# Nanobody edits at the surface of a putative zinc peptidase

Target, a putative zinc peptidase from Eubacteriales: MKNVIHKSVEFLVKKHKTNNPFEIASAENIIVIEEPLGSINGYYNKFVRQKMIHVNSDLSYSKQLFTCGHELGHAIHHPNANTPFLMNNTFYSINKLERQANMFAAQLLIPADIFIYYEGYSFEHISKAEYIPIELLKLRYEMLTSYYNCL

Starting nanobody: QVQLVESGGGSVQAGGSLRLSCAASGSVSNILMMGWYRQAPGKQRELVAAIFRNGQILYADFVKGRFTISRDNAKNTVYLQMNSLKPEDTAVYYCKALLLTPDEDGILLSYWGQGTQVTVSS

Backbone model:
Amino acid sequence: MKNVIHKSVEFLVKKHKTNNPFEIASAENIIVIEEPLGSINGYYNKFVRQKMIHVNSDLSYSKQLFTCGHELGHAIHHPNANTPFLMNNTFYSINKLERQANMFAAQLLIPADIFIYYEGYSFEHISKAEYIPIELLKLRYEMLTSYYNCL
Amino acid sequence: QVQLVESGGGSVQAGGSLRLSCAASGSVSNILMMGWYRQAPGKQRELVAAIFRNGQILYADFVKGRFTISRDNAKNTVYLQMNSLKPEDTAVYYCKALLLTPDEDGILLSYWGQGTQVTVSS
């Protein structure tokens, strides 16, 4: 069985000719709301058949990008779940659904050739240089060493 | 800690084919990616194709479907099937393995083979 997350990311990127989760969400009829959320990075919900992604407007752009990618993962793979994103400014996965949403964001936003480009560097260095949350970078590396866990 | 041995290079007429092989030995369980690079005289070494441990493949744009990378996991060997060869494909072809060092400070390191000459005559 092929990995469902990898296939869905490939499909969406090919269909919409972008890896930008804000653009993909718009094209998929998902409303994205940027609003202050205090310590919460964002969340996904569905209200009266309308999918909505909420992104904390107080985050840096790079954190908003990865947050939107994570919530898009919920919108695509967990459409009927209300799964608030409660990680304290990190993309550290705490359960299966959150891990799957992180895998979606990592697949969408972290190209495999980043590890080729950064030969001789640590993950901490790459994370700082590319504005990538280190937990998602580590997850992307794991995904390249094995099949996805979400089938 | 990883040793790479290339084979399969040689001379061929334009339009011909060659198959390169790269056998990996040593600490092969930590390899993230194996790939082929080439270097023509006076030029920088450039990626041709790479295969990741999960099976994801990358090709350089100049390949344009002429080359195919594949892997035999039982032999820890990667192959580069080169079809429709052109004189501009003349280069030394190097095998590369990329891995993460196992300690907590993990650094991406590469190991290179010795290279194999490919010569394509017009």

The site comprises the target's helical residues Ala112, Phe115, Ile116, Phe123, Tyr141 and Leu144, a hydrophobic patch bordered by a loop from Glu119 to Ser122. The nanobody covers the patch with all three CDRs and runs CDR3 along the loop. Numbering is sequential along each chain, not an antibody scheme. All structures and binding outcomes here are computer predictions, not measurements.

## The edges of the site

Step 1 is I107Y + S110N. Binder Ile107 rests against target Gly120 and Tyr121, and binder Ser110 hydrogen-bonds to target Glu119. Predicted binding is sharply reduced, and the starting design remains the running best. The variant has no reliable pose, so contacts cannot explain the loss.

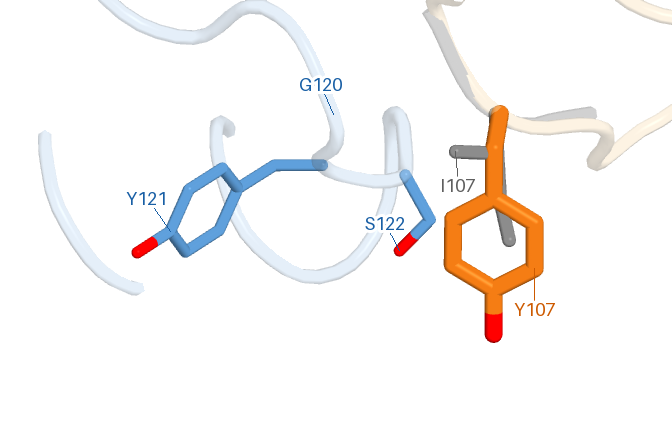
I107Y beside target Gly120, Tyr121 and Ser122, with the old side chain gray, the new one orange and target residues blue. Throughout, dashed lines are the polar contacts of just the one model drawn; a bond that most other predictions lack is treated as absent in the text.

Step 2, Q56E + G106L, changes residues that only graze the target, Gln56 near its Arg140 and Gly106 near its Phe123. Predicted affinity rises, making this the running best. Glu56 forms a salt bridge with target Arg140, hydrogen-bonds to its Gln107 and Tyr148, and touches its His6 and Leu144. Leu106 meets target Phe123 through both side chain and backbone. Either new anchor could account for the gain.

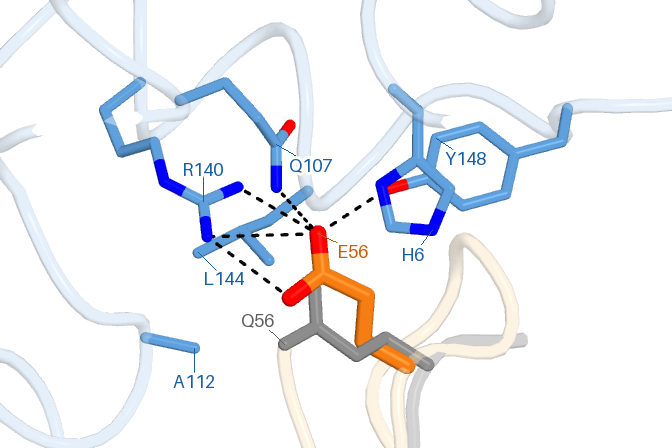
Q56E among target His6, Gln107, Arg140, Leu144 and Tyr148.

## The hydrophobic patch and its rim

Step 3 makes L32I + F52V. In CDR1, Leu32 lies against target Phe115, Tyr141 and Leu144; in CDR2, Phe52 covers target Ala112, Ile116 and Leu144. The variant scores far below the running best in the prediction and is dropped. No dependable pose emerges, but these β-branched side chains may fit the patch poorly.

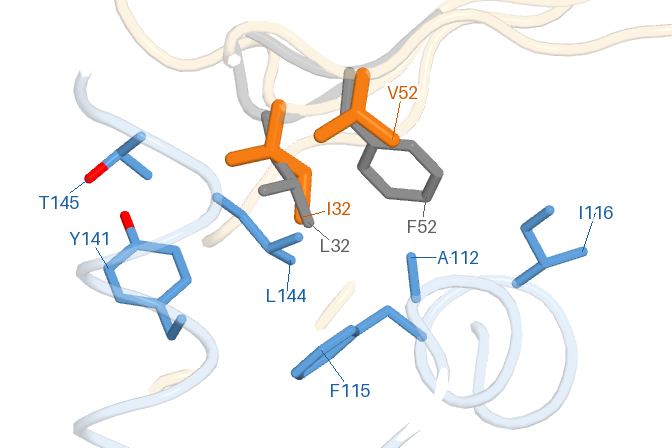
L32I + F52V facing target Ala112, Phe115, Ile116, Tyr141 and Leu144.

In step 4, E56L + L106E replaces the binder's partners for target Arg140 and Phe123. Predicted binding is reduced, and neither edit is kept. Leu56 loses the salt bridge and hydrogen bonds, while Glu106 retains the Phe123 contacts and pairs with target Lys138. The new charge pair apparently does not compensate for what is removed.

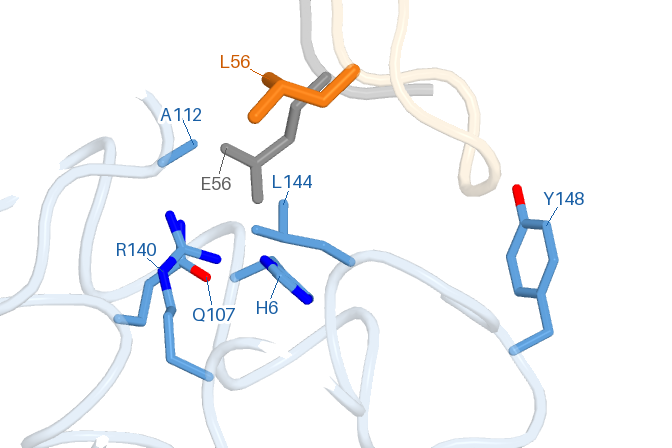
E56L near target His6, Gln107, Arg140 and Leu144.

Step 5 applies N54L + E56Q. Binder Asn54 hydrogen-bonds to target Tyr148 and the backbones of Met143 and Leu144, while Glu56 pairs with target Arg140. Predicted affinity falls steeply, and the pair is discarded. Leu54 contacts target residues 144 to 147 but has no side-chain hydrogen bonds, and neutral Gln56 touches only Leu144. Lost polar interactions are a plausible cause.

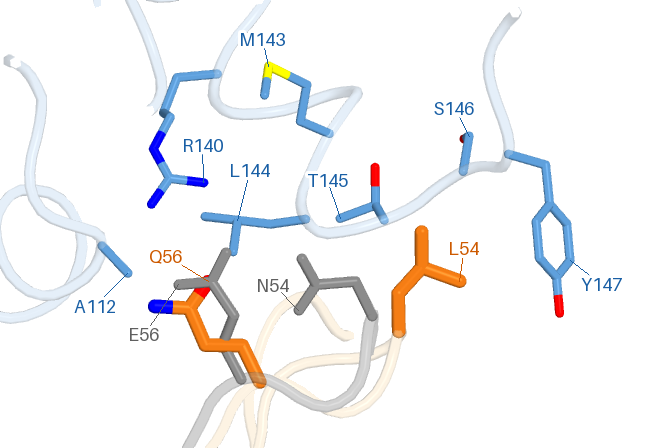
N54L + E56Q by target Arg140 and Met143 through Tyr147.

Step 6 is M33Y + R53W, at binder residues touching target Ile116 and Thr145, respectively. It comes out far behind in the prediction and is set aside. Both contacts survive, and Trp53 adds contact with target Asn149 and a backbone hydrogen bond to Leu144. The contacts do not explain this result.

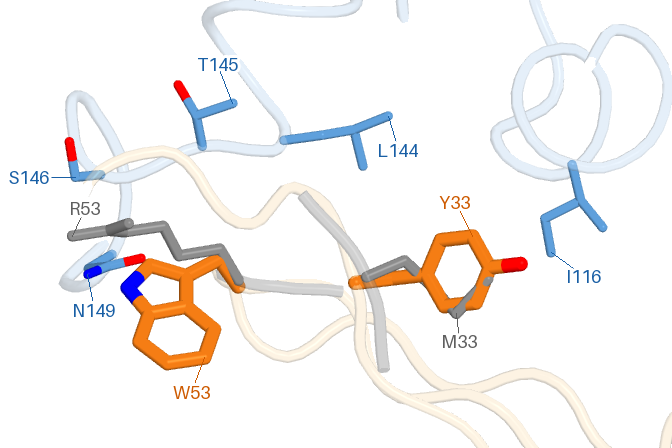
M33Y + R53W with target Ile116, Leu144, Thr145 and Asn149.

Step 7, L32T + F52M, alters the binder residues covering target Phe115 and Ile116, which both touch Leu144. Predicted binding is greatly reduced, so the running best stands. Met52 keeps the phenylalanine's partners. Thr32 hydrogen-bonds to target Tyr141 but leaves Phe115 and Leu144, suggesting that a polar contact substitutes poorly for hydrophobic coverage.

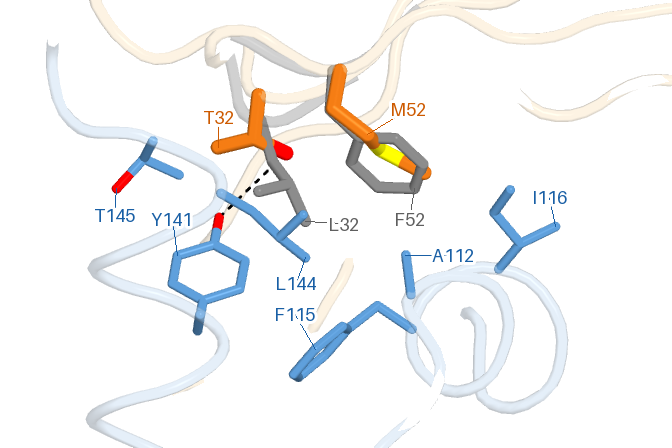
L32T + F52M against target Phe115, Ile116, Tyr141, Leu144 and Thr145.

Step 8 combines F52I + S110G. Binder Phe52 spans target Ala112, Ile116 and Leu144, and Ser110 bonds to target Glu119. Predicted affinity falls far, and the variant is abandoned. Gly110 still hydrogen-bonds to Glu119, using its backbone, but Ile52 reaches only Leu144. The shorter reach at position 52 is the likelier cause.

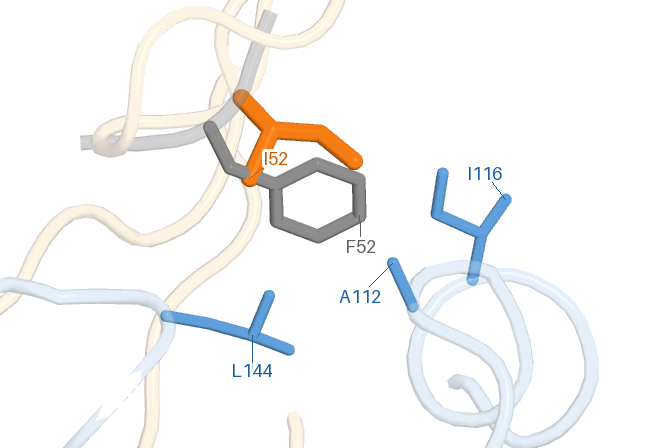
F52I opposite target Ala112, Ile116 and Leu144.

## The CDR2 turn and neighbouring contacts

Step 9 is N54G + D105T. Binder Asn54 sits against target Met143, Leu144 and Tyr148, whereas Asp105 just brushes target Ser122. The pair comes out ahead in the prediction and becomes the running best. Gly54 keeps only the backbone hydrogen bond to Leu144, Thr105 remains peripheral, and binder Leu58 gains contact with target Ala112. The contacts offer little explanation; glycine may ease the turn, or removing the aspartate's charge may help.

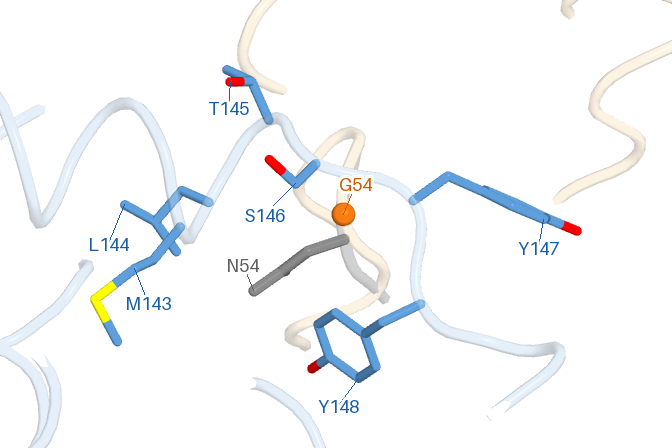
N54G alongside target Met143 through Tyr148.

Step 10, G54N + E56Q, edits the glycine bonded to target Leu144 and the glutamate paired with target Arg140. Predicted binding is reduced, and both reversions are dropped. Asn54 regains its hydrogen bond to the Met143 backbone, but Gln56 scarcely reaches the target. The missing salt bridge may matter, although the two effects cannot be separated.

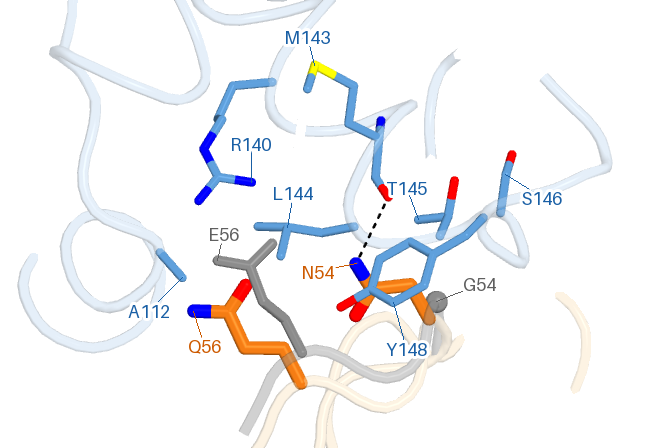
G54N + E56Q near target Arg140, Met143, Leu144 and Tyr148.

Step 11 makes G54P + L58V. Binder Gly54 bonds to the backbone of target Leu144, and Leu58 touches target Ala112 and Asp113. The variant scores well below the running best in the prediction and is not retained. Proline has no amide hydrogen to donate, and the backbone bond disappears; shorter Val58 loses Ala112. Both losses could loosen CDR2.

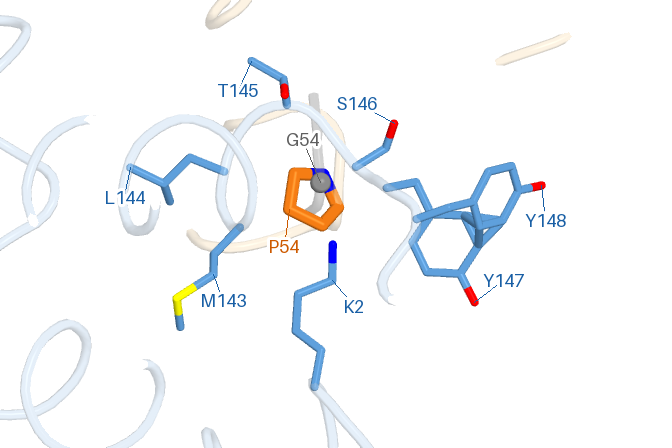
G54P next to target Met143 through Tyr148.

Step 12 is F52I + L108N. Binder Phe52 covers target Ala112, Ile116 and Leu144; Leu108 nestles among target Phe115, Tyr118 and Phe123, with backbone bonds to Gly120 and Tyr121. Predicted affinity falls sharply, leaving the running best in place. The pose is uncertain, but a polar amide probably suits this aromatic pocket badly, and Ile52 may again cover too little.

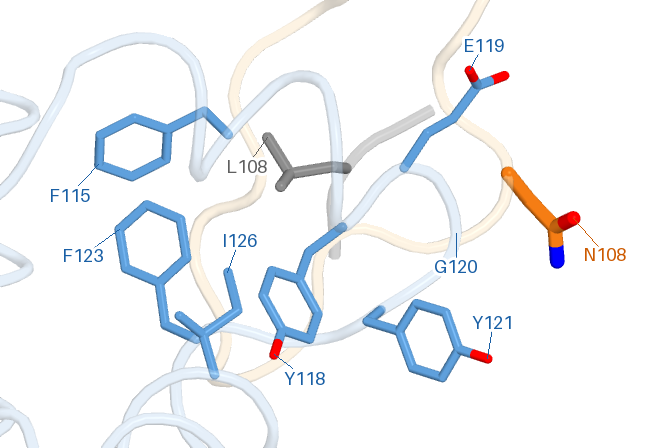
L108N, overlaid on the earlier design's pose, among target Phe115, Tyr118, Phe123 and Ile126.

Step 13, G54V + E56S, changes the binder's backbone link to target Leu144 and its salt bridge to Arg140. Predicted binding is much reduced, and neither edit carries forward. Val54 keeps the link and touches target Leu144, Thr145 and Ser146, but Ser56 makes no lasting contact. Lost charge pairing, or a branched residue straining the turn, may be responsible.

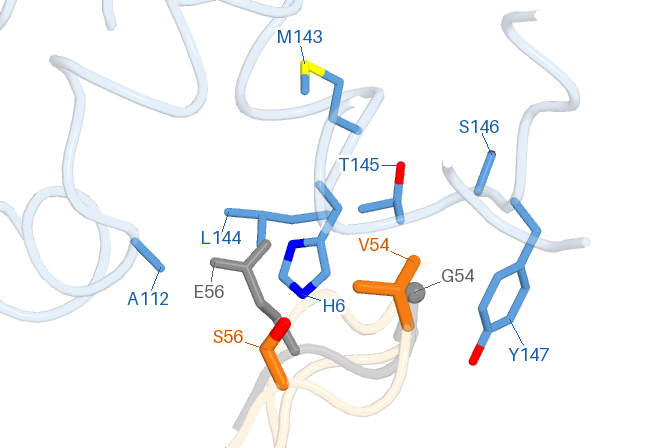
G54V + E56S with target His6, Ala112 and Met143 through Tyr147.

## CDR3 along the target loop

Step 14 applies I107R + L108M. Binder Ile107 now touches target Ser122, and Leu108 fills the pocket of target Phe115, Tyr118 and Phe123. The pair comes out behind in the prediction and is discarded. Arg107 adds contact with target Gly120 and Tyr121. Met108 reaches target Tyr141 but loses Phe115, Tyr118 and the backbone bond to Tyr121, suggesting that leucine's shape fits better.

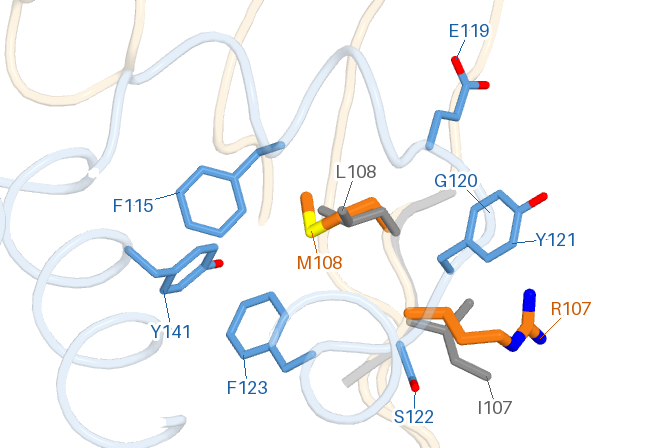
I107R + L108M along target Phe115, Glu119 through Phe123, and Tyr141.

Step 15 is L100V + S110G. Binder Leu100 contacts target Phe123 and Tyr141, and Ser110 hydrogen-bonds to target Glu119. Predicted binding is improved, and both edits are kept. Val100 retains both aromatic partners, Gly110 bonds to Glu119 through its backbone, and binder Leu106 gains contact with target Lys138. Smaller side chains may let CDR3 settle better. The tolerance of Gly110 here also points to F52I as the liability in step 8.

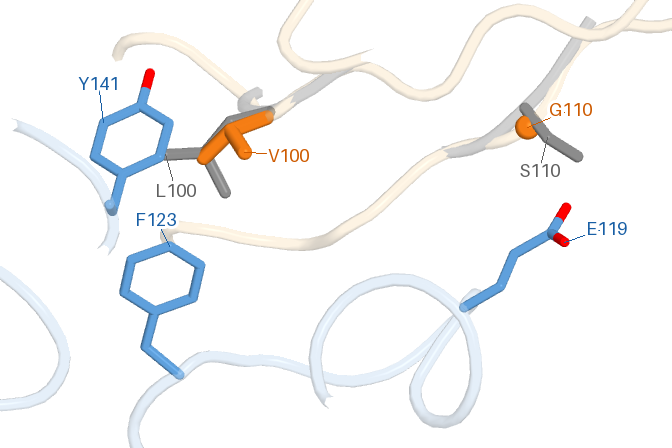
L100V + S110G beside target Glu119, Phe123 and Tyr141.

## What the target wants from a binder

The best design overall carries N54G + Q56E + L100V + D105T + G106L + S110G. It scores far above the start in the prediction, with a confidently modelled interface.

Final nanobody: QVQLVESGGGSVQAGGSLRLSCAASGSVSNILMMGWYRQAPGKQRELVAAIFRGGEILYADFVKGRFTISRDNAKNTVYLQMNSLKPEDTAVYYCKALLVTPDETLILLGYWGQGTQVTVSS

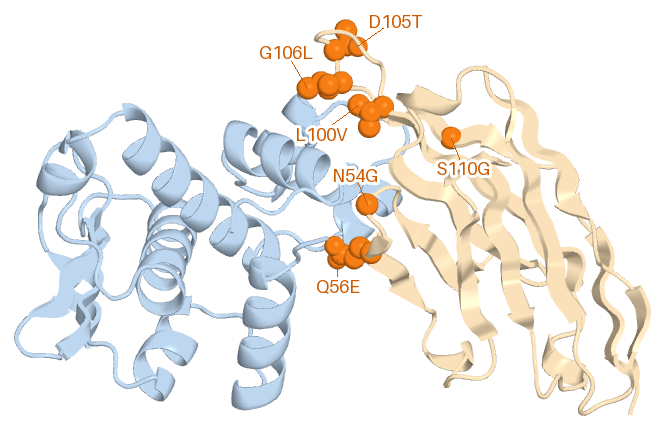
The final complex, with the target pale blue, the binder pale orange and side chains that differ from the start as orange spheres.

The predictions favor hydrophobic coverage of the target's central patch: binder Leu32 against Phe115 and Tyr141, Phe52 across Ala112, Ile116 and Leu144, and Leu108 among Phe115, Tyr118 and Phe123. Binder Met33, Leu98 and Val100 complete this surface.

At the rim, they favor binder Glu56 opposite target Arg140, a small, flexible Gly54 bonded to the backbone of target Leu144, and Leu106 against target Phe123. Binder residues 106 and 108 hold the target's backbone, while Lys96 pairs with target Glu119, which glycine at position 110 can also hydrogen-bond.

The predictions disfavor smaller or polar replacements for binder Leu32, Phe52 and Leu108, loss of the charge at 56, and leucine, valine or proline at 54. Every step changes two residues, so these single-position preferences remain inferences.